The target, a BIG2 domain-containing protein from Longimicrobium: MFTETRKLINRAALVLAATAMLAACDDDGTGPDDHDHDEAAGLVILDQNNATVVSVNASRQVTGSLSVKAGQAKHLEVWFVAEDGDRFQPDGAEHTLDWTVANESIAVIDSHGDHMDLDGVAAGSTAVVFSILHGNHSDYDSPSIPITVTP

The starting design, a 92-residue minibinder: SEEQERLLRLARSAIFRGRNLLRFYEGIEDEELIEEMEEIAERVRYVRRLLARAEEDGTEEAFRALREEWRRLAAMMVNFKERARAYYRRNR

A model of the two together, with the target as the first chain:
Amino acid sequence: MFTETRKLINRAALVLAATAMLAACDDDGTGPDDHDHDEAAGLVILDQNNATVVSVNASRQVTGSLSVKAGQAKHLEVWFVAEDGDRFQPDGAEHTLDWTVANESIAVIDSHGDHMDLDGVAAGSTAVVFSILHGNHSDYDSPSIPITVTP
Amino acid sequence: SEEQERLLRLARSAIFRGRNLLRFYEGIEDEELIEEMEEIAERVRYVRRLLARAEEDGTEEAFRALREEWRRLAAMMVNFKERARAYYRRNR
């Protein structure tokens, strides 16, 4: 799959989409178009108001952090971001969402399918890694995303 | 108390996640990781017993024991996940 820039991607994608459609009409016998789907290059985390509170770019740079008061819970929504900028979530069958909080004495994540809460256990600082699991492997592991639990 | 009820939820979550972790990695062949999985399995069972005791007795002592062992189980799972993922990256 190809690396793209935002402006060149939009213009090249428009031209390439027209070209690809013509190529797909002409000789689409090379197999399914599955080579560019499930590869995460980053992620974003949205709060209950759909505001982005964390983003991870393709260079693994983390912007933002997670915060919750001890004894309270905060709704989160995690979306992975493909190289082309599309946001997606794992399908829940072959690919599943997973997470690892480094110190669960400080914070815990509780998930019910596509709903996720950050539970503040005790004041302090920890971090979380979100992953896409496939078989016995992870297809993507985020960098550590800071979590602060306030008193 | 609210703190006690929260601890019960946290312990149940750790038990559930621990069982799923063991199921997810059940095919692993590295002897050290297998031993860690056996230790996690034993800790999951112990935390389940402490949870049941805390629910039945309701004493501060029972909840203190549950909290201590829940923290240990959570730490064991974090360390195991890091090593298991590194193992599979090396053996792809």

The site spans several target strands and loops. It offers a hydrophobic patch at Val108 and Val121, acidic residues including Asp98, Glu104 and Asp141, and a loop around Asn136. The binder meets it mainly with its first and third helices. Every structure and outcome here comes from computation, with no affinity measured.

## Step 1: Position 88

Changing tyrosine 88 to glutamate is predicted to leave binding about the same. This third-helix position stops resting on the target's Asn136, while the binder shifts and its Phe24 reaches target His137, perhaps in compensation. The starting design stays.

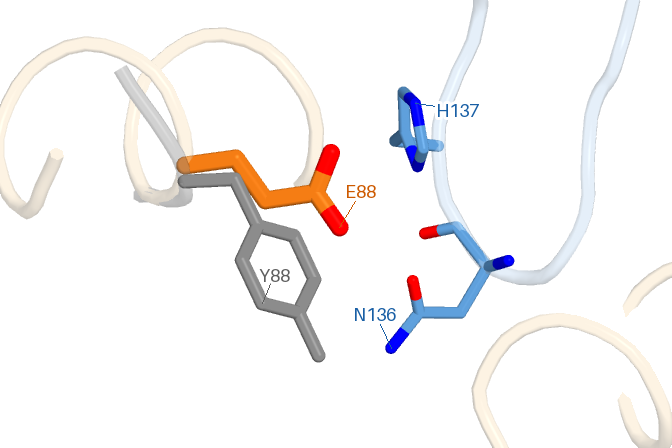
Tyrosine 88 (gray) to glutamate (orange), with the target's Asn136 and His137 in blue. Dashes in these pictures mark polar contacts in a single prediction; the text goes by what most predictions agree on, which may be fewer bonds.

## Step 2: Positions 20 and 85

Together, asparagine 20 to glutamate and arginine 85 to lysine are predicted to strengthen binding. Position 20 has no lasting target contact either way. Lys85 keeps arginine's hydrogen bond to target Ser131 and salt bridge to Asp141, but loses the bridge to Asp98 as the binder moves. These contacts don't explain the gain. Both edits carry forward.

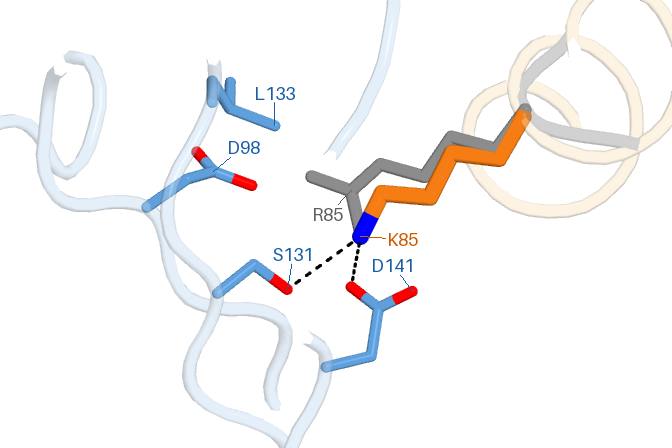
Arginine 85 to lysine, with target Asp98, Ser131 and Asp141.

## Step 3: Positions 13 and 81

Serine 13 to methionine with lysine 81 to threonine is predicted to destabilize the complex severely. Ser13 had no steady partner, but Lys81 formed a salt bridge with target Asp98 and hydrogen bonds to Thr100 and the Trp99 backbone. Short, neutral threonine probably cannot do the same, though the variant cannot be placed reliably and either edit could be responsible. Neither is kept.

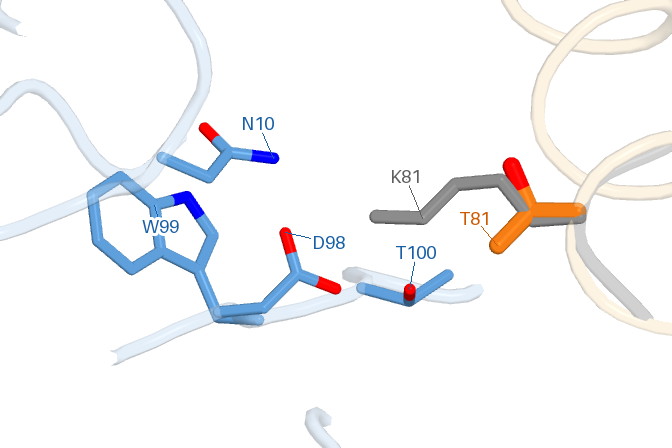
Lysine 81 to threonine, overlaid on the earlier pose with target Asp98, Trp99 and Thr100.

## Step 4: Positions 20 and 78

Glutamate 20 to lysine plus valine 78 to asparagine is expected to hurt badly. The first reverses a charge without a steady target partner; the second puts a polar amide where valine lay against target Thr100. Lost packing is a plausible cause, but the binder's placement is uncertain and the edits are not separated. Both are dropped.

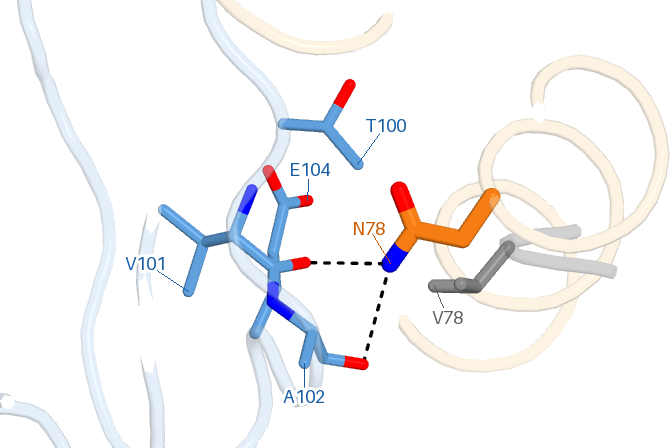
Valine 78 to asparagine, with target Thr100, Val101 and Ala102.

## Step 5: Positions 16 and 25

With phenylalanine 16 to leucine and tyrosine 25 to glutamate, the design is predicted to bind far more weakly. No dependable arrangement emerges. Phe16 had no regular contact and Tyr25 only grazed target Asn136, so the old contacts explain little. The pair is discarded.

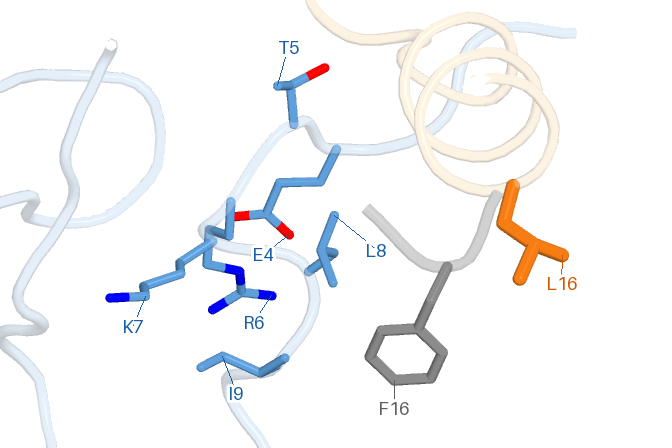
Phenylalanine 16 to leucine, with target residues Glu4 through Ile9.

## Step 6: Position 13

Serine 13 to isoleucine is predicted to strengthen binding greatly. Where serine made no lasting contact, isoleucine sits against target Val108 and Asp110, its branched hydrocarbon likely covering more of the hydrophobic patch. The binder resettles, and its Arg17 trades a salt bridge with target Glu104 for one with Asp98, also leaning on Trp99 and hydrogen bonding to its backbone. This becomes the best design so far.

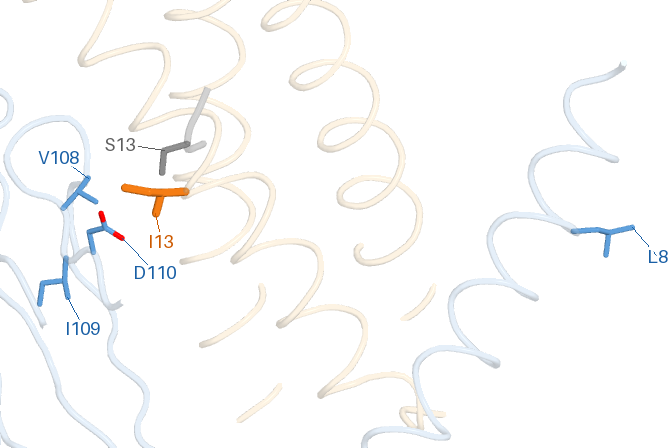
Serine 13 to isoleucine, with target Val108, Ile109 and Asp110.

## Step 7: Positions 22 and 26

Leucine 22 to phenylalanine and glutamate 26 to lysine are predicted to weaken binding sharply. Neither position holds the target before or after, so the effect seems indirect. The binder shifts, losing hydrogen bonds from Arg6 and Arg17 to the target backbone at Gly71 and Trp99. New contacts from its Phe24 and Tyr25 to target Asp98 apparently don't compensate, and both edits are dropped.

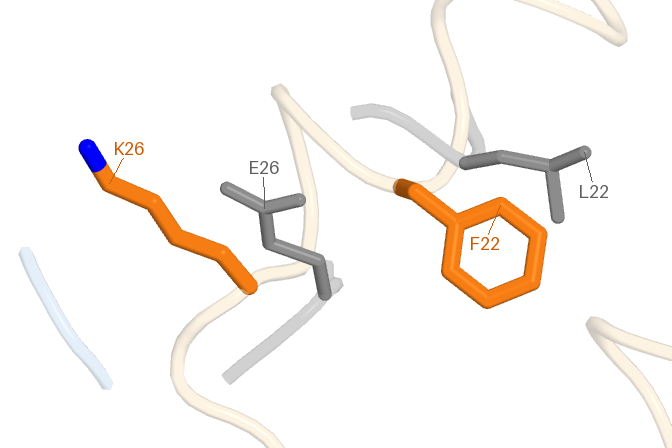
Leucine 22 to phenylalanine and glutamate 26 to lysine, with no target residue near enough to draw.

## Step 8: Position 10

Changing leucine 10 to arginine is predicted to destabilize the complex greatly. Leu10, on the first helix, nestled against target Val108 and Val121. The variant has no trustworthy placement, but a charged group probably fits poorly against these nonpolar side chains. Leucine stays.

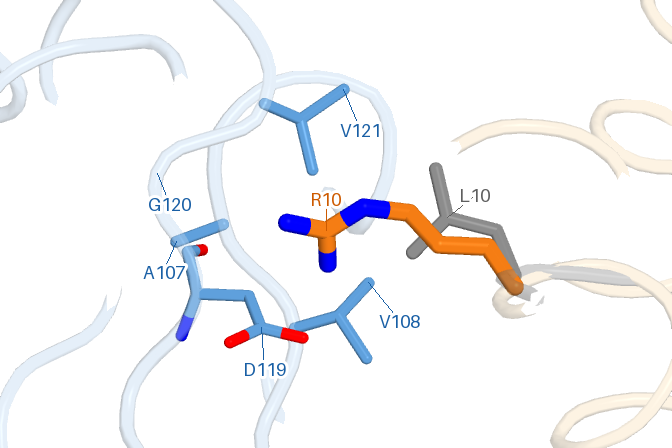
Leucine 10 to arginine, overlaid on the earlier pose with target Val108, Asp119 and Val121.

## Step 9: Position 92

Arginine 92 to glutamine is expected to make little difference. The binder's terminal arginine lay against target His137, which glutamine only brushes after a shift in pose. That contact seems to matter little, and the edit is not adopted.

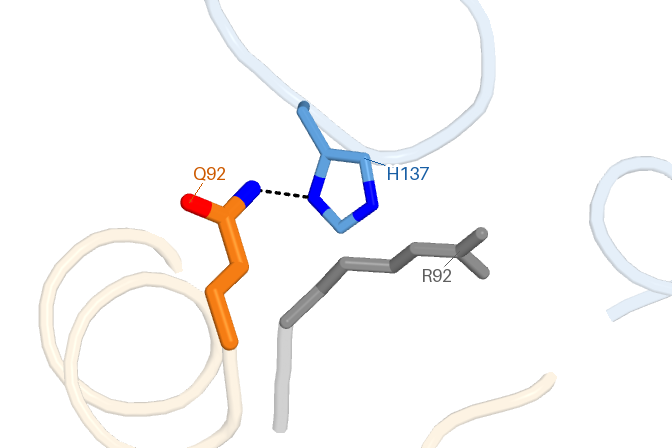
Arginine 92 to glutamine, with target His137.

## Step 10: Position 24

With phenylalanine 24 to isoleucine, the design is predicted to bind more tightly. The ring touched target Leu133, Gly135 and Asn136, whereas isoleucine keeps only Asn136. The binder also shifts, bringing its Tyr25 against Asn136, so a smaller hydrophobic group may let the helix settle better on this loop. Ile24 joins the best design so far.

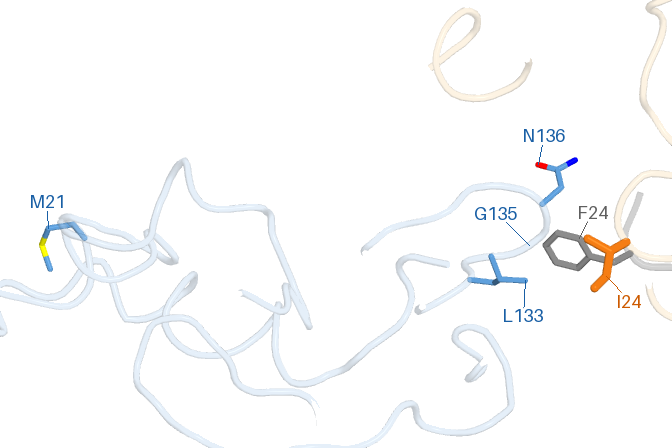
Phenylalanine 24 to isoleucine, with target Leu133, Gly135 and Asn136.

## Step 11: Position 10

Leucine 10 to arginine, now alongside Ile24, is again predicted to weaken binding drastically. Replacing the leucine that lay on target Val108 and Val121 leaves the binder's position unresolved, supporting the idea that this patch prefers a nonpolar partner. The edit is rejected.

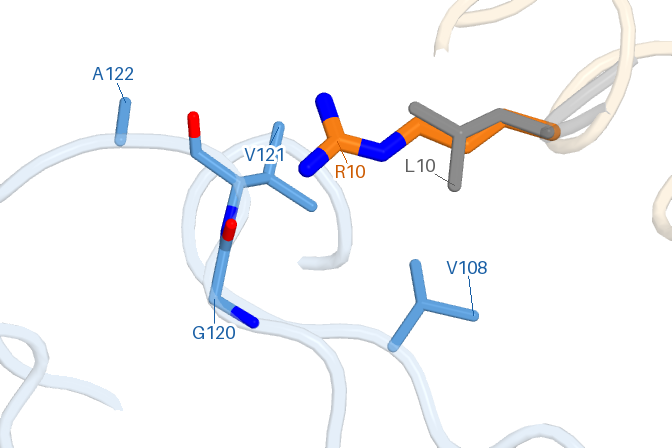
Leucine 10 to arginine, overlaid on the earlier pose with target Val108, Gly120 and Val121.

## Step 12: Position 92

Arginine 92 to glutamine once more leaves predicted binding essentially unchanged. This time arginine skims target His137 and glutamine rests against it, the reverse of step 9. Closer contact brings no evident benefit, and arginine remains.

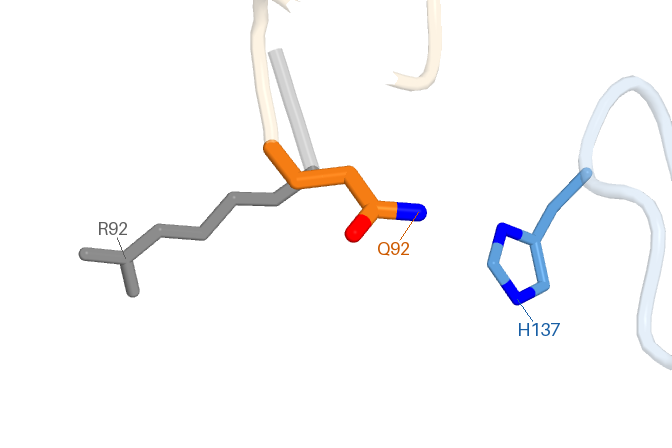
Arginine 92 to glutamine, beside the target's His137.

## Step 13: Position 24

Isoleucine 24 to serine is expected to hurt a great deal. Isoleucine pressed against target Asn136, which small, polar serine hardly reaches. Taken with step 10, this suggests the position favors moderate hydrophobic bulk. Isoleucine is retained.

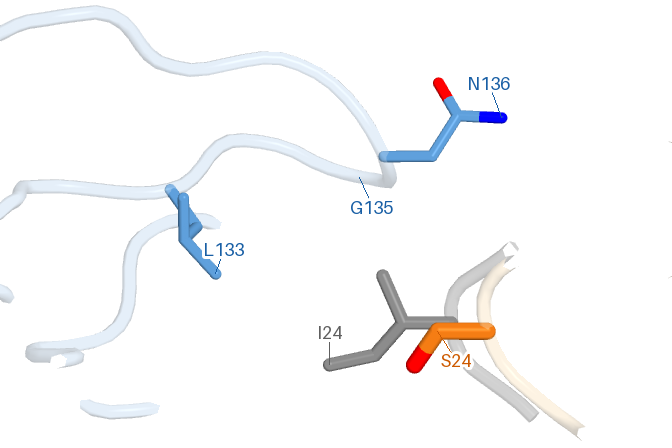
Isoleucine 24 to serine, with target Leu133, Gly135 and Asn136.

## Step 14: Positions 10 and 92

Combining leucine 10 to arginine with arginine 92 to glutamine is predicted to destabilize the complex severely. The new contacts cannot be modelled reliably, but steps 11 and 12 tested each edit alone and point to the loss of Leu10 from the target's valine patch. Neither edit is kept.

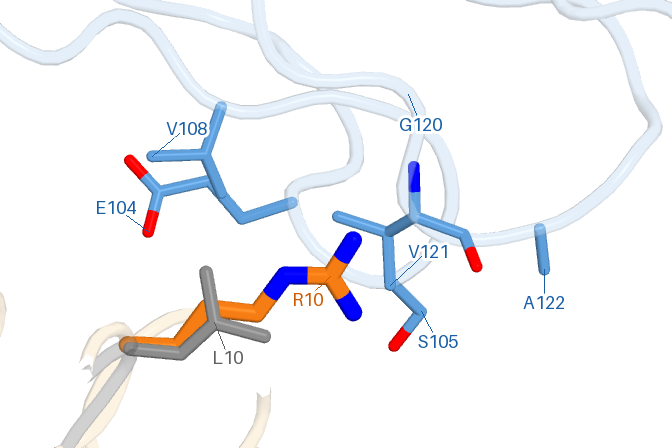
Leucine 10 to arginine, overlaid on the earlier pose with target Glu104, Val108 and Val121.

## Step 15: Positions 71 and 77

Arginine 71 to isoleucine with methionine 77 to arginine is predicted to stabilize the complex. On the third helix, Ile71 lies against target Ser105 where arginine made a hydrogen bond. Met77 had no steady partner, while Arg77 forms a salt bridge with target Glu104.

As the binder adjusts, its Trp70 reaches target Val108 and its Arg9 loses a bridge to target Asp110. The new charge pair and packing may both contribute, though neither edit was tested alone. Both carry forward.

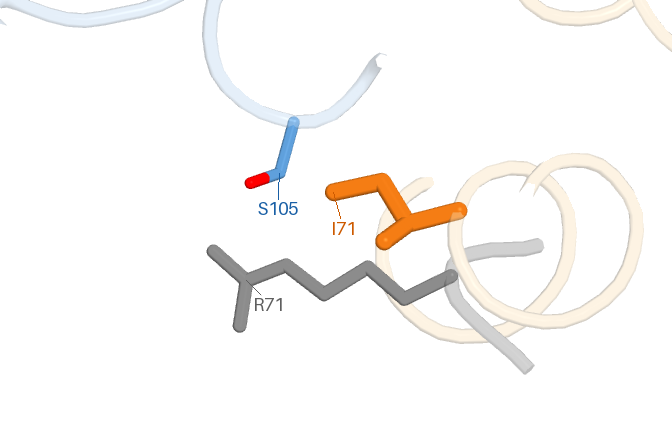
Arginine 71 to isoleucine, with target Ser105.

## Step 16: Positions 19 and 92

Arginine 19 to leucine plus arginine 92 to glutamine is expected neither to help nor to hurt. Position 19 has no lasting target contact in either form. Gln92 hydrogen bonds to target His137, which arginine only grazed, but a bond at the chain's end may be worth little. The best design so far stands.

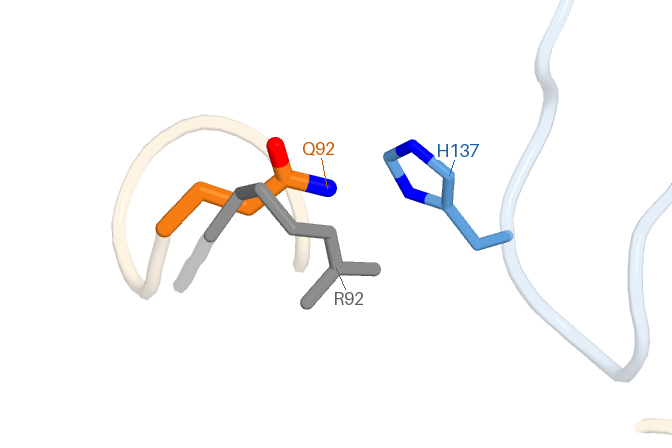
Arginine 92 to glutamine, shown with His137 of the target.

## What this target wants

The best design overall comes from step 15 and is predicted to bind far more tightly than the start, with a confidently modelled interface: SEEQERLLRLARIAIFRGRELLRIYEGIEDEELIEEMEEIAERVRYVRRLLARAEEDGTEEAFRALREEWIRLAAMRVNFKERAKAYYRRNR

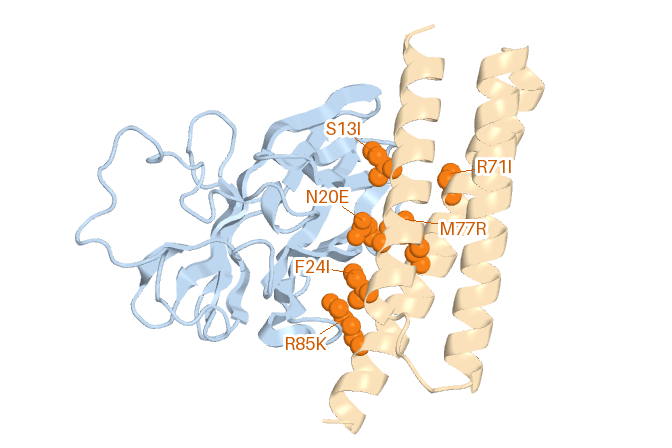
The final complex, with the target pale blue, the binder pale orange and side chains changed from the start as orange spheres.

The predictions favor hydrophobic binder residues on the target's Val108 and Val121 patch: leucine at 10 and isoleucine at 13, joined by Trp70. At the target's Asn136 loop, they favor medium-sized isoleucine at binder position 24 over phenylalanine, and strongly over serine.

The favored design meets the target's acids with positive side chains: binder Arg6 and Arg9 at Asp119, Arg17 and Lys81 at Asp98, Arg77 at Glu104, and Lys85 at Asp141. None of these was edited alone. Binder positions 88 and 92 tolerate the replacements tried.

The predictions argue against arginine at binder position 10 or a small polar residue at 24. Less certainly, since the edits came in pairs, they also discourage disturbing the binder's Val78 and Lys81, or its Phe16, Leu22, Tyr25 and Glu26.